# A nanobody against YunG

The surface that this nanobody covers on the bacterial protein YunG is mostly helical, with a little strand and loop, and it mixes aromatic side chains with charged ones. The binder is a VHH of 119 residues that meets this surface with its loops CDR1, CDR2 and CDR3.

Target sequence: MISSSEENIKEFQNILYKCWSINSSSKWTSNNPANGQCGVTSLVVNDFFGGDILKTKTLEGWHYYNRIEDNRFDFTDSQFLEKPMYLDILSNREEAFSDTNTEQYEYLRSRIKEYYSNM

Starting binder: QWQLVESGGGLVQAGGSLRLSCTASGFDVRLARMGWYRQTAGNEREWVAFIYIAGRIKYADSVKGRFTISRDNAKNTVYLQMNSLKPEDTAVYYCATEEWDGPTLRKYWGQGTPVTVSS

Backbone model:
């Protein structure tokens, strides 16, 4: 039986796919909707679930993701052909914001809140 | 204008129960991080329980198993059910909502509702 926590995570991932757009990342494409979304997504995940923001180094720079109740969650891992090596370095909202901007963040957060208000 | 109004505090014997209510106006509790803090004389407010937008709940270790946070979206109200009360639970209880403004967490508070637990 899937726990309500696992159900909430799966639901959130589905909502993210519906909400990611060029307005949340300039690298978005229909074939890779998670592309360039890691900073903005890690912030919105932190808003909705709490927890920690983590980072690891990739060939293209820092990659941001989340830790919720001691479990790692990379909601944007679909952007990669191979999963990165997760170093689980503690990060923060200020660093994750350097990977995005206010307009992209507010767009994504608002779109996701719309889904929750309609549920 | 956002407002939070707590109610339900009072005098209760050790081992007893109380339910605190926090009714919000100006925003939807479903779309906000909601929580309870408490404050004893001469101390800073301490965190008690949170419910995140996505439904994740956290409790302070001192109240786990005894307190339950919940929300009633139709009444725009958050509850704190306090069971097995101890004299050390005596405090003024505050409802709070927390909102990120970029990297900054802003907190909004109710007026507080006093709880006294007698031995």
């Amino acid at each position: 039986m899937i726990s309500s926590s696992e159900e909430n995570i799966k639901e959130f991932q589905n909502i993210l796919y519906k909400c990611w757009s060029i307005n949340s990342s300039s690298k978005w494409t229909s074939n890779n909707p998670a592309n360039g979304q890691c900073g903005v997504t890690s912030l919105v995940v932190n808003d909705f679930f709490g927890g920690d923001i983590l980072k690891t180094k990739t060939l293209e720079g820092w990659h941001y993701y989340n830790r919720i109740e001691d479990n790692r969650f990379d909601f944007t891992d679909s952007q990669f052909l191979e999963k990165p090596m997760y170093l689980d370095i503690l990060s923060n909202r200020e660093e994750a914001f350097s990977d995005t901007n206010t307009e992209q963040y507010e767009y994504l957060r608002s779109r996701i809140k719309e889904y929750y208000s309609n549920m | 204008q956002w407002q939070l109004v707590e109610s339900g505090g009072g005098l209760v014997q050790a081992g007893g129960s109380l339910r605190l209510s926090c009714t919000a106006s100006g925003f939807d509790v479903r779309l906000a991080r909601m929580g309870w803090y408490r404050q004893t004389a001469g101390n800073e407010r301490e965190w008690v329980a949170f419910i995140y937008i996505a439904g994740r709940i956290k409790y302070a270790d001192s109240v786990k198993g005894r307190f339950t946070i919940s929300r009633d979206n139709a009444k725009n109200t958050v509850y704190l059910q306090m069971n097995s009360l101890k004299p050390e639970d005596t405090a003024v209880y505050y409802c709070a909502t927390e909102e990120w403004d970029g990297p900054t967490l802003r907190k909004y508070w109710g007026q507080g509702t006093p709880v006294t637990v007698s031995s």

All structures and binding outcomes here are predictions, with no measurements behind them. Numbering runs sequentially along each chain and follows no antibody scheme. Each step mutates the template, the best design so far, and is compared with it.

## CDR3 and the helix around target R93

In which direction does G to I at position 102 push predicted binding? Steeply downward, so the template keeps glycine. In CDR3, G102 hydrogen bonds through its backbone to target R93, whereas the mutant has no reliable bound position. The loop may need glycine's backbone freedom, or may lack room for a branched side chain.

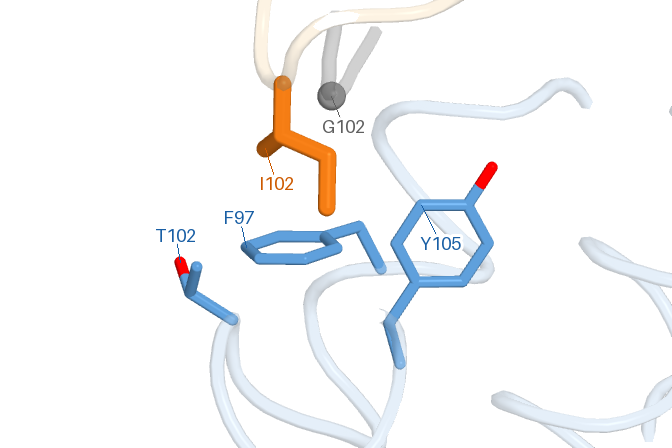
G to I at position 102, with the old residue in gray, the new one in orange, and target F97, T102 and Y105 in blue. In every panel, a dashed line is a polar contact in that particular model; the text goes by what most predictions agree on, which may be fewer bonds.

After P to V at position 103, is the binder expected to attach better than before? Yes, it attaches better, and this variant becomes the template. Proline rests against target E94, while valine also reaches R93 and F97. A backbone hydrogen bond from binder L31 to target K113 disappears, but the broader packing of CDR3 seems to outweigh that loss.

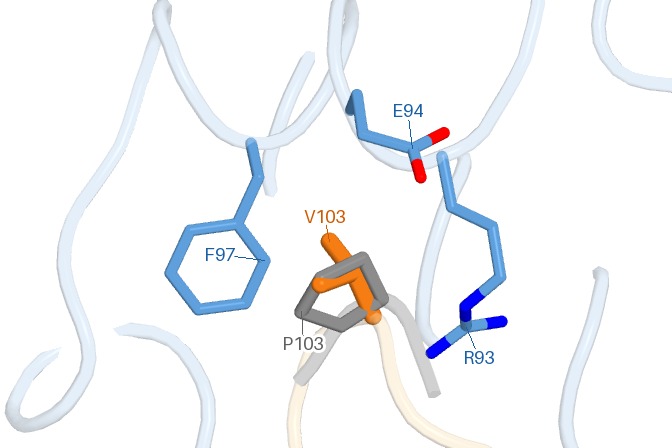
P to V at position 103, beside target R93, E94 and F97.

## Contacts across the three loops

How, does A to H at position 54 change modelled binding? It erodes binding severely and is dropped. In CDR2, A54 nestles against target F48 and F49, and its backbone hydrogen bonds to target N8 and the F48 backbone. With histidine, no dependable complex emerges. Such a close approach probably leaves space only for a small side chain.

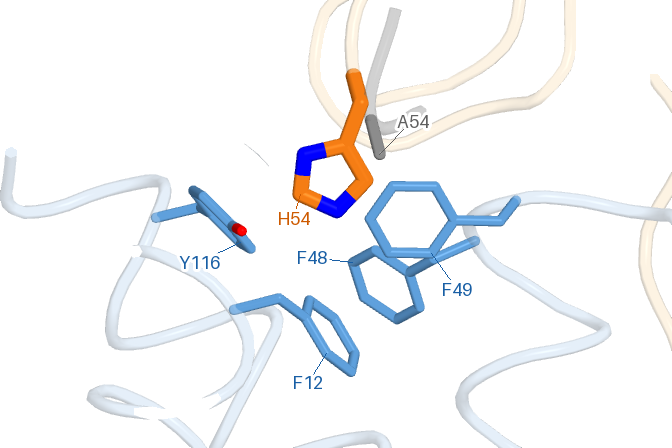
A to H at position 54, with target F12, F48, F49 and Y116.

Do L to D at position 31 and R to K at position 56 render the binder less effective? Yes, far less in the prediction, and neither is kept. In the template, L31 of CDR1 lies against target Y116 and S117. R56 of CDR2 contacts target F49, I68 and E69, with a hydrogen bond to the F49 backbone and a salt bridge to E69. Aspartate puts charge where a nonpolar group sat, and lysine keeps arginine's charge with less reach for hydrogen bonding. The mutant cannot be placed with confidence, and either change could be responsible.

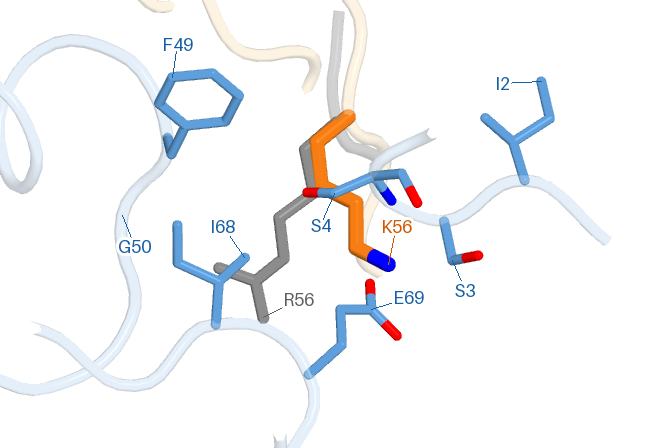
R to K at position 56, laid onto the template's pose near target F49, G50, I68 and E69.

Which way do L to Y at position 31 and W to E at position 100 move computed binding? Far downward, and the template stands. Binder L31 contacts target Y116 and S117, while W100 in CDR3 covers target D47 and R93 and hydrogen bonds through its backbone to R109. The mutant has no trustworthy bound arrangement. Tyrosine may crowd its site, and glutamate trades a broad ring for a negative charge near target D47, but these effects cannot be separated.

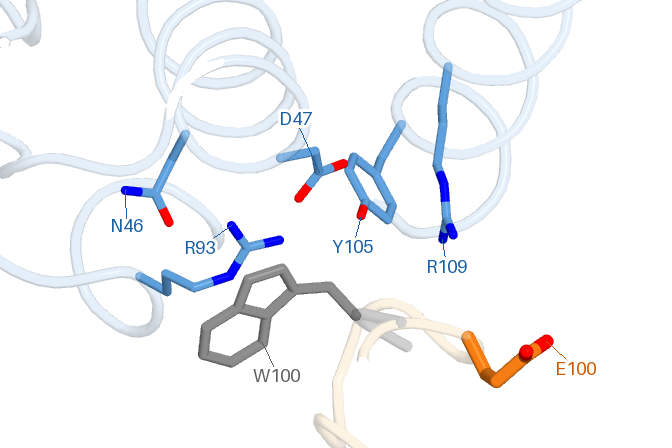
W to E at position 100, laid onto the template's pose near target D47, R93, Y105 and R109.

## CDR2 around target F48 and F49

With Y to W at position 52 and I to L at position 57, does the binder attach better? Yes, it is predicted to, and both mutations enter the template. Tyrosine lies on target F49 and G50, and the larger tryptophan ring extends to F48 as well. Binder residue 57 only grazes target E69 before and after. The added aromatic contact is a tempting explanation, but this step cannot assign the gain to either mutation.

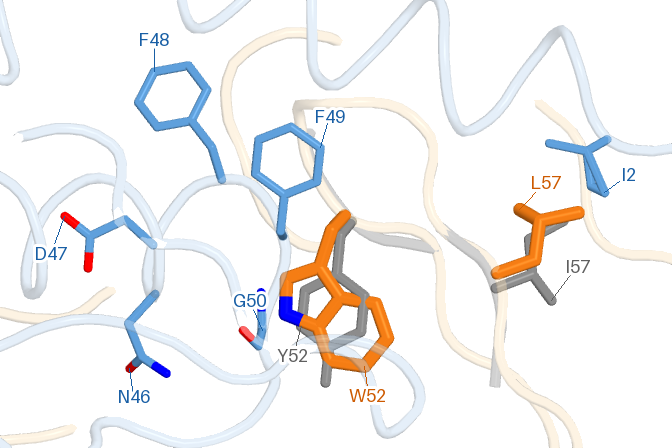
Y to W at position 52 and I to L at position 57, with target D47, F48, F49 and G50.

What does I to F at position 53 do to predicted binding? It erodes binding sharply, so isoleucine stays. Binder I53 sits against target F48 and Y116 and shares a backbone hydrogen bond with F48. Phenylalanine adds contact with target F49 but loses that bond. Binder A54 also loses its backbone bond to target F48, W52 leaves the same residue, and L31 leaves target S117. The bulkier ring appears to push its neighbours out of place.

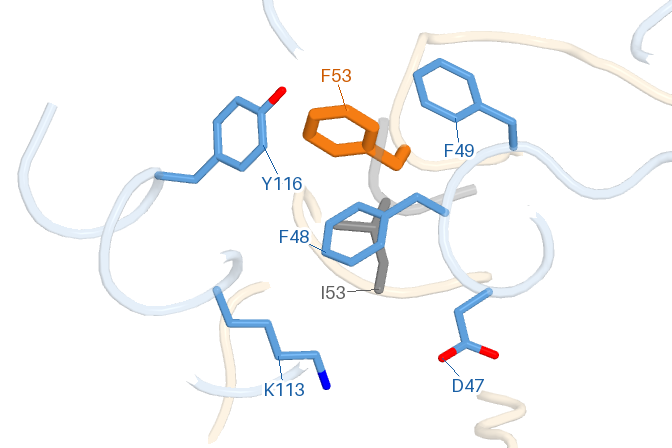
I to F at position 53, among target F48, F49, K113 and Y116.

Is the binder less effective after W to L at position 52 and D to Y at position 101? Yes, its computed binding is much weaker, and both are discarded. Leucine holds target F49 but gives up F48 and G50. Binder L31 and I53 come away from target Y116, and L31 from S117 too. In CDR3, tyrosine removes a negative charge near target E106 but finds no lasting contact. Any relief of repulsion fails to rescue the pair.

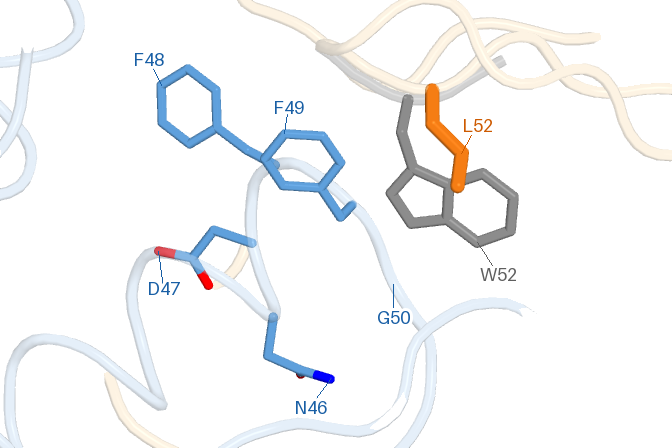
W to L at position 52, near target F48, F49 and G50.

In which direction do A to W at position 54 and L to Y at position 57 push modelled binding? Strongly downward, leaving the template unchanged. Binder A54 fits against target F48, F49 and Y116, with backbone bonds to N8 and F48, while binder L57 merely brushes target E69. No convincing complex forms with the mutant. Crowding at position 54 would agree with the histidine result, although tyrosine may contribute.

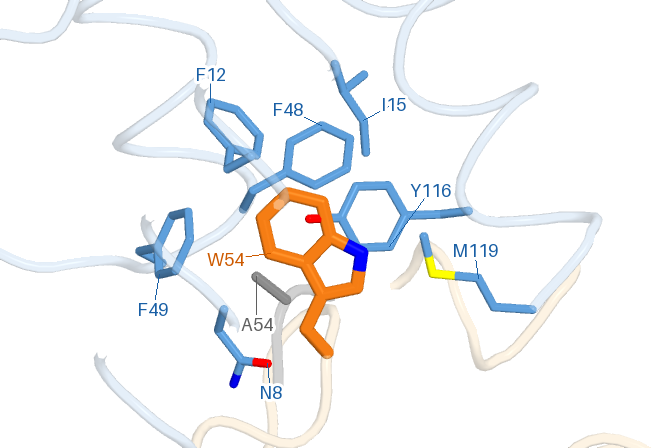
A to W at position 54, laid onto the template's pose among target N8, F12, F48, F49 and Y116.

Does the binder attach better after L to M at position 57? No, it is predicted to attach about as before, and the template keeps leucine. Both side chains just skim target E69, so this looks like an even exchange of similar nonpolar groups at the rim.

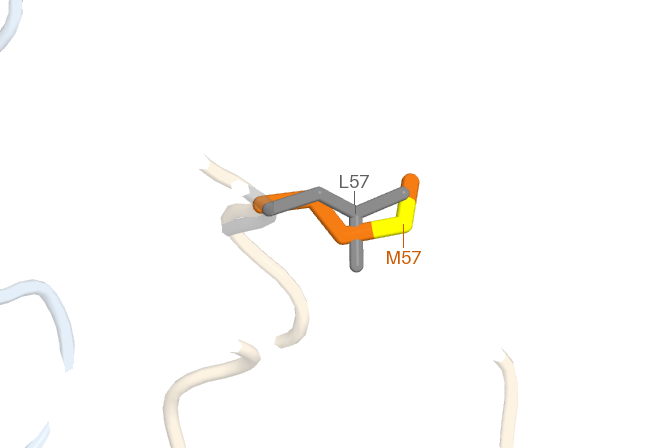
L to M at position 57, with no target residue close enough to be drawn.

## CDR1 and its neighbouring loops

How do R to H at position 30 and E to P at position 99 change expected binding? They weaken it and are not carried forward. In CDR1, R30 leans on target S117 and hydrogen bonds to the backbones of S117 and M119. The shorter histidine makes only glancing contact with target Y116 and S117. In CDR3, proline loses glutamate's faint contact with target R109 and may constrain the loop. The lost hydrogen bonds are a plausible cause, but neither mutation is tested alone.

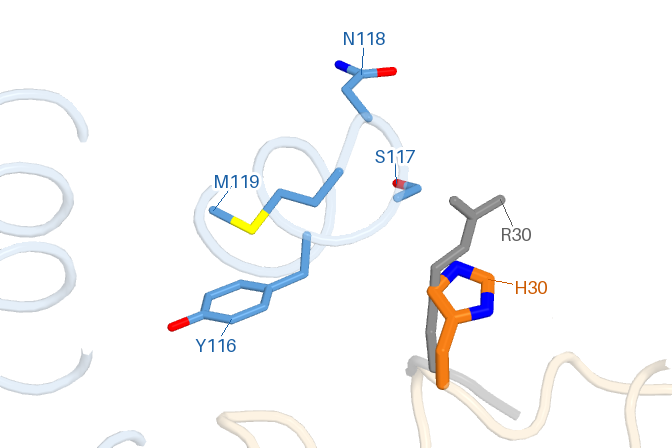
R to H at position 30, beside target Y116, S117, N118 and M119.

Does I to L at position 53 render the binder less effective? Yes, far less by prediction, and isoleucine is retained. Binder I53 packs against target F48 and Y116 and bonds to the F48 backbone, yet its isomer yields no reliable complex. Since size and hydrophobicity hardly change, the site probably depends on isoleucine's shape, with its branch next to the backbone.

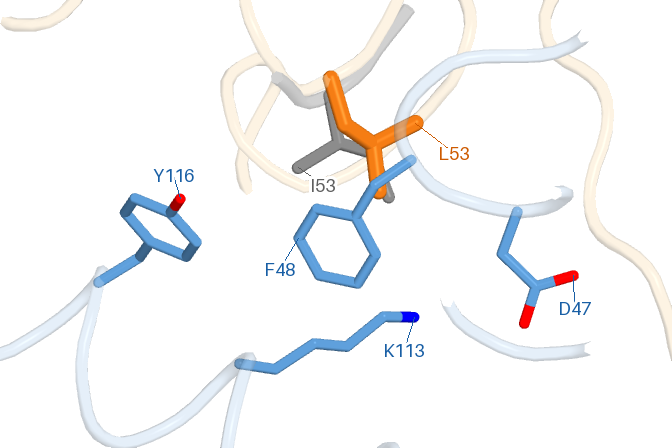
I to L at position 53, with target D47, F48, K113 and Y116.

Which way does R to T at position 33 push computed binding? Upward, and the variant becomes the template. This CDR1 arginine has no stable partner on the target, and threonine only brushes target D47. So slight a contact does not explain the gain, although removing a long, unpaired side chain might help nearby residues settle.

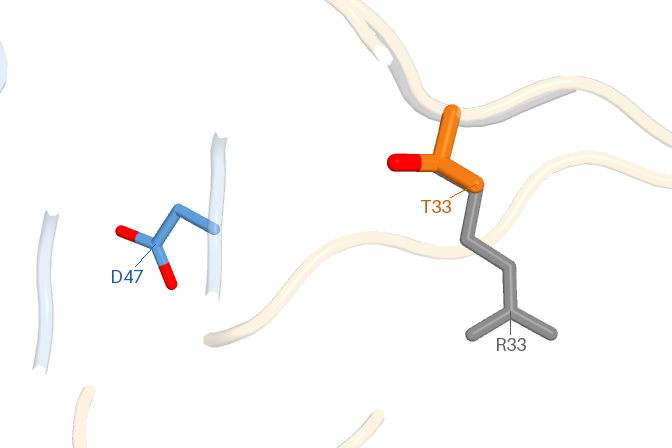
R to T at position 33, near target D47.

After L to H at position 57, does the binder attach better? No, it is expected to attach less well, so leucine remains. Either residue scarcely reaches target E69, and elsewhere binder L31 loses its packing against target K113. The local contacts offer no explanation, but the tolerance of methionine suggests that a nonpolar chain here helps support CDR2.

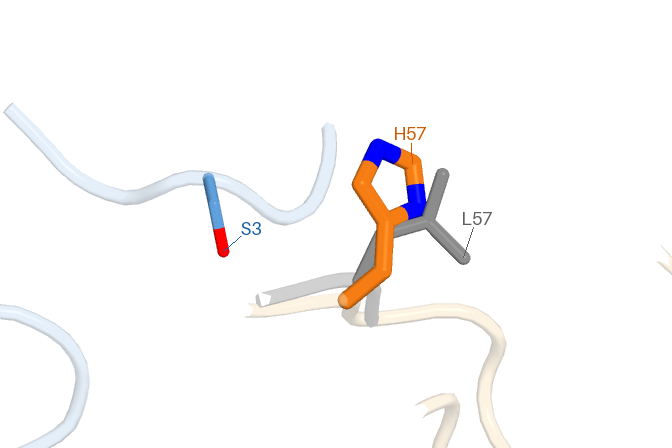
L to H at position 57, with target S3.

How does W to Y at position 52 alter predicted binding? It leaves binding about as it is, and the template keeps tryptophan. Tyrosine still covers target F49 and G50 while giving up F48. That extra contact therefore seems to matter little in this template, which cautions against crediting tryptophan alone for the earlier paired gain.

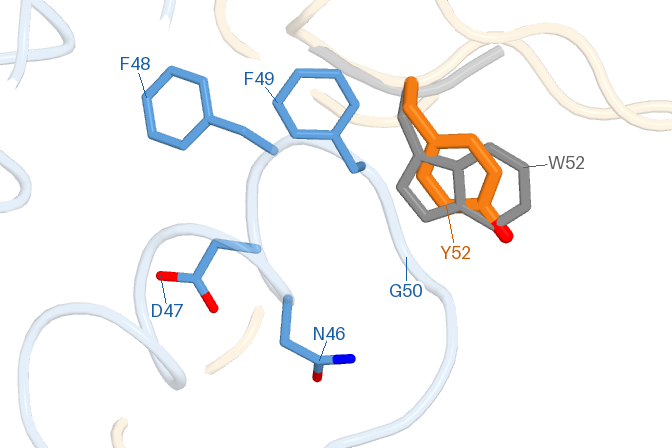
W to Y at position 52, beside target F48, F49 and G50.

Does L to E at position 31 make the binder less effective? Yes, modelled binding falls, and the mutation is set aside. Leucine spans target K113, Y116 and S117, whereas glutamate contacts only S117, to which it hydrogen bonds. No salt bridge to target K113 appears. The new polar bond apparently cannot replace the lost nonpolar packing.

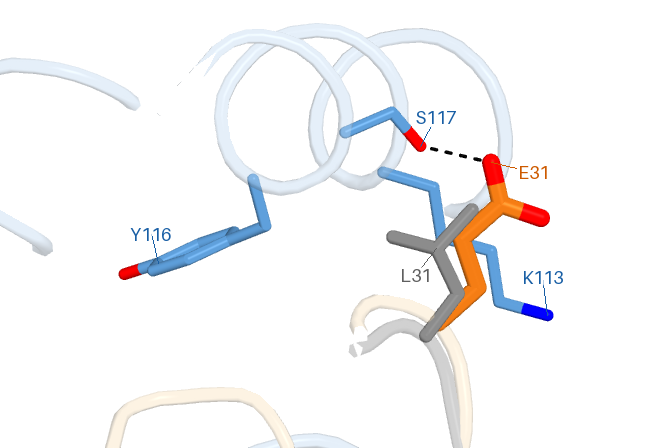
L to E at position 31, with target K113, Y116 and S117.

## Binder positions 52 and 53 on the aromatic patch

In which direction does W to T at position 52 move expected binding? A long way downward, so tryptophan stays. Its ring covers target F48, F49 and G50, while threonine packs only against F49 and hydrogen bonds to the F48 backbone. Binder I53 loses its own bond to that backbone, and both I53 and A54 part from target Y116. A new salt bridge from binder E99 to target K113 does not compensate, suggesting that the ring helps seat CDR2 as a whole.

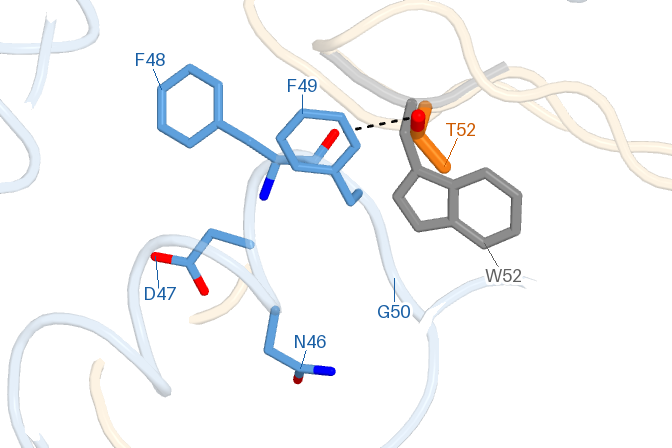
W to T at position 52, near target D47, F48, F49 and G50.

Is attachment better after I to D at position 53? No, it is predicted to be far poorer, and the template is unchanged. Isoleucine lies against the rings of target F48 and Y116, while the aspartate variant has no credible bound position. Burying a carboxylate among those rings would probably cost it water without supplying a good partner.

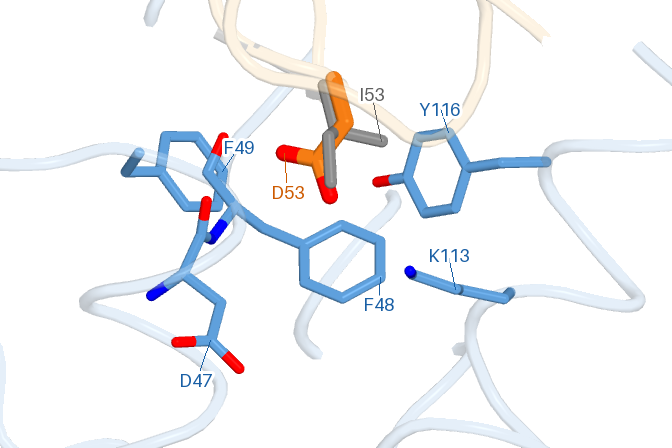
I to D at position 53, laid onto the template's pose near target D47, F48, F49 and Y116.

What does W to L at position 52, on its own, do to computed binding? It erodes binding heavily and is not kept. Leucine only grazes target F48, F49 and G50, where tryptophan packs. Binder I53 loses its backbone bond to target F48 and its contact with Y116, and binder A54 loses its bond to target N8, although L31 regains a backbone bond to target K113. Hydrophobicity alone seems insufficient here, and this mutation could account for the earlier loss when it was paired with D to Y at position 101.

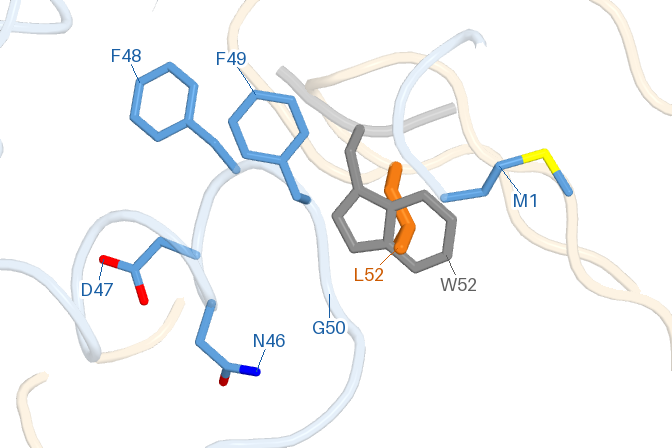
W to L at position 52, with target N46, D47, F48, F49 and G50.

## The whole interface

The best design carries R to T at position 33, Y to W at position 52, I to L at position 57 and P to V at position 103. It is predicted to bind far better than the start, and its interface is modelled with confidence.

Its sequence: QWQLVESGGGLVQAGGSLRLSCTASGFDVRLATMGWYRQTAGNEREWVAFIWIAGRLKYADSVKGRFTISRDNAKNTVYLQMNSLKPEDTAVYYCATEEWDGVTLRKYWGQGTPVTVSS

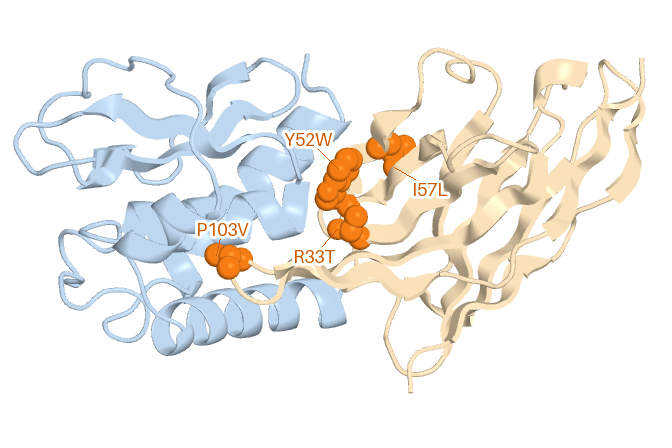
The whole final complex, with the target in pale blue, the binder in pale orange and the side chains that differ from the start as orange spheres.

The predictions favor a binder whose CDR2 fits closely over target F48 and F49. That calls for an aromatic ring, W or Y, at position 52, isoleucine at 53 and a small alanine at 54, with the backbones of the latter two bonded to target F48. Alongside them, binder R56 pairs with target E69, and position 57 does better with L or M than with H.

In CDR1, the predictions prefer nonpolar leucine at position 31 against target K113, Y116 and S117, and threonine over arginine at 33. In CDR3, they prefer glycine at 102 and valine at 103 beside the helix bearing target R93. Binder R30, R56 and W100 make contacts that look worth preserving, though each is replaced only alongside another mutation. The changes to avoid are added bulk at 54 or 102, a different shape at 53, negative charge at 31 or 53, and loss of the ring at 52.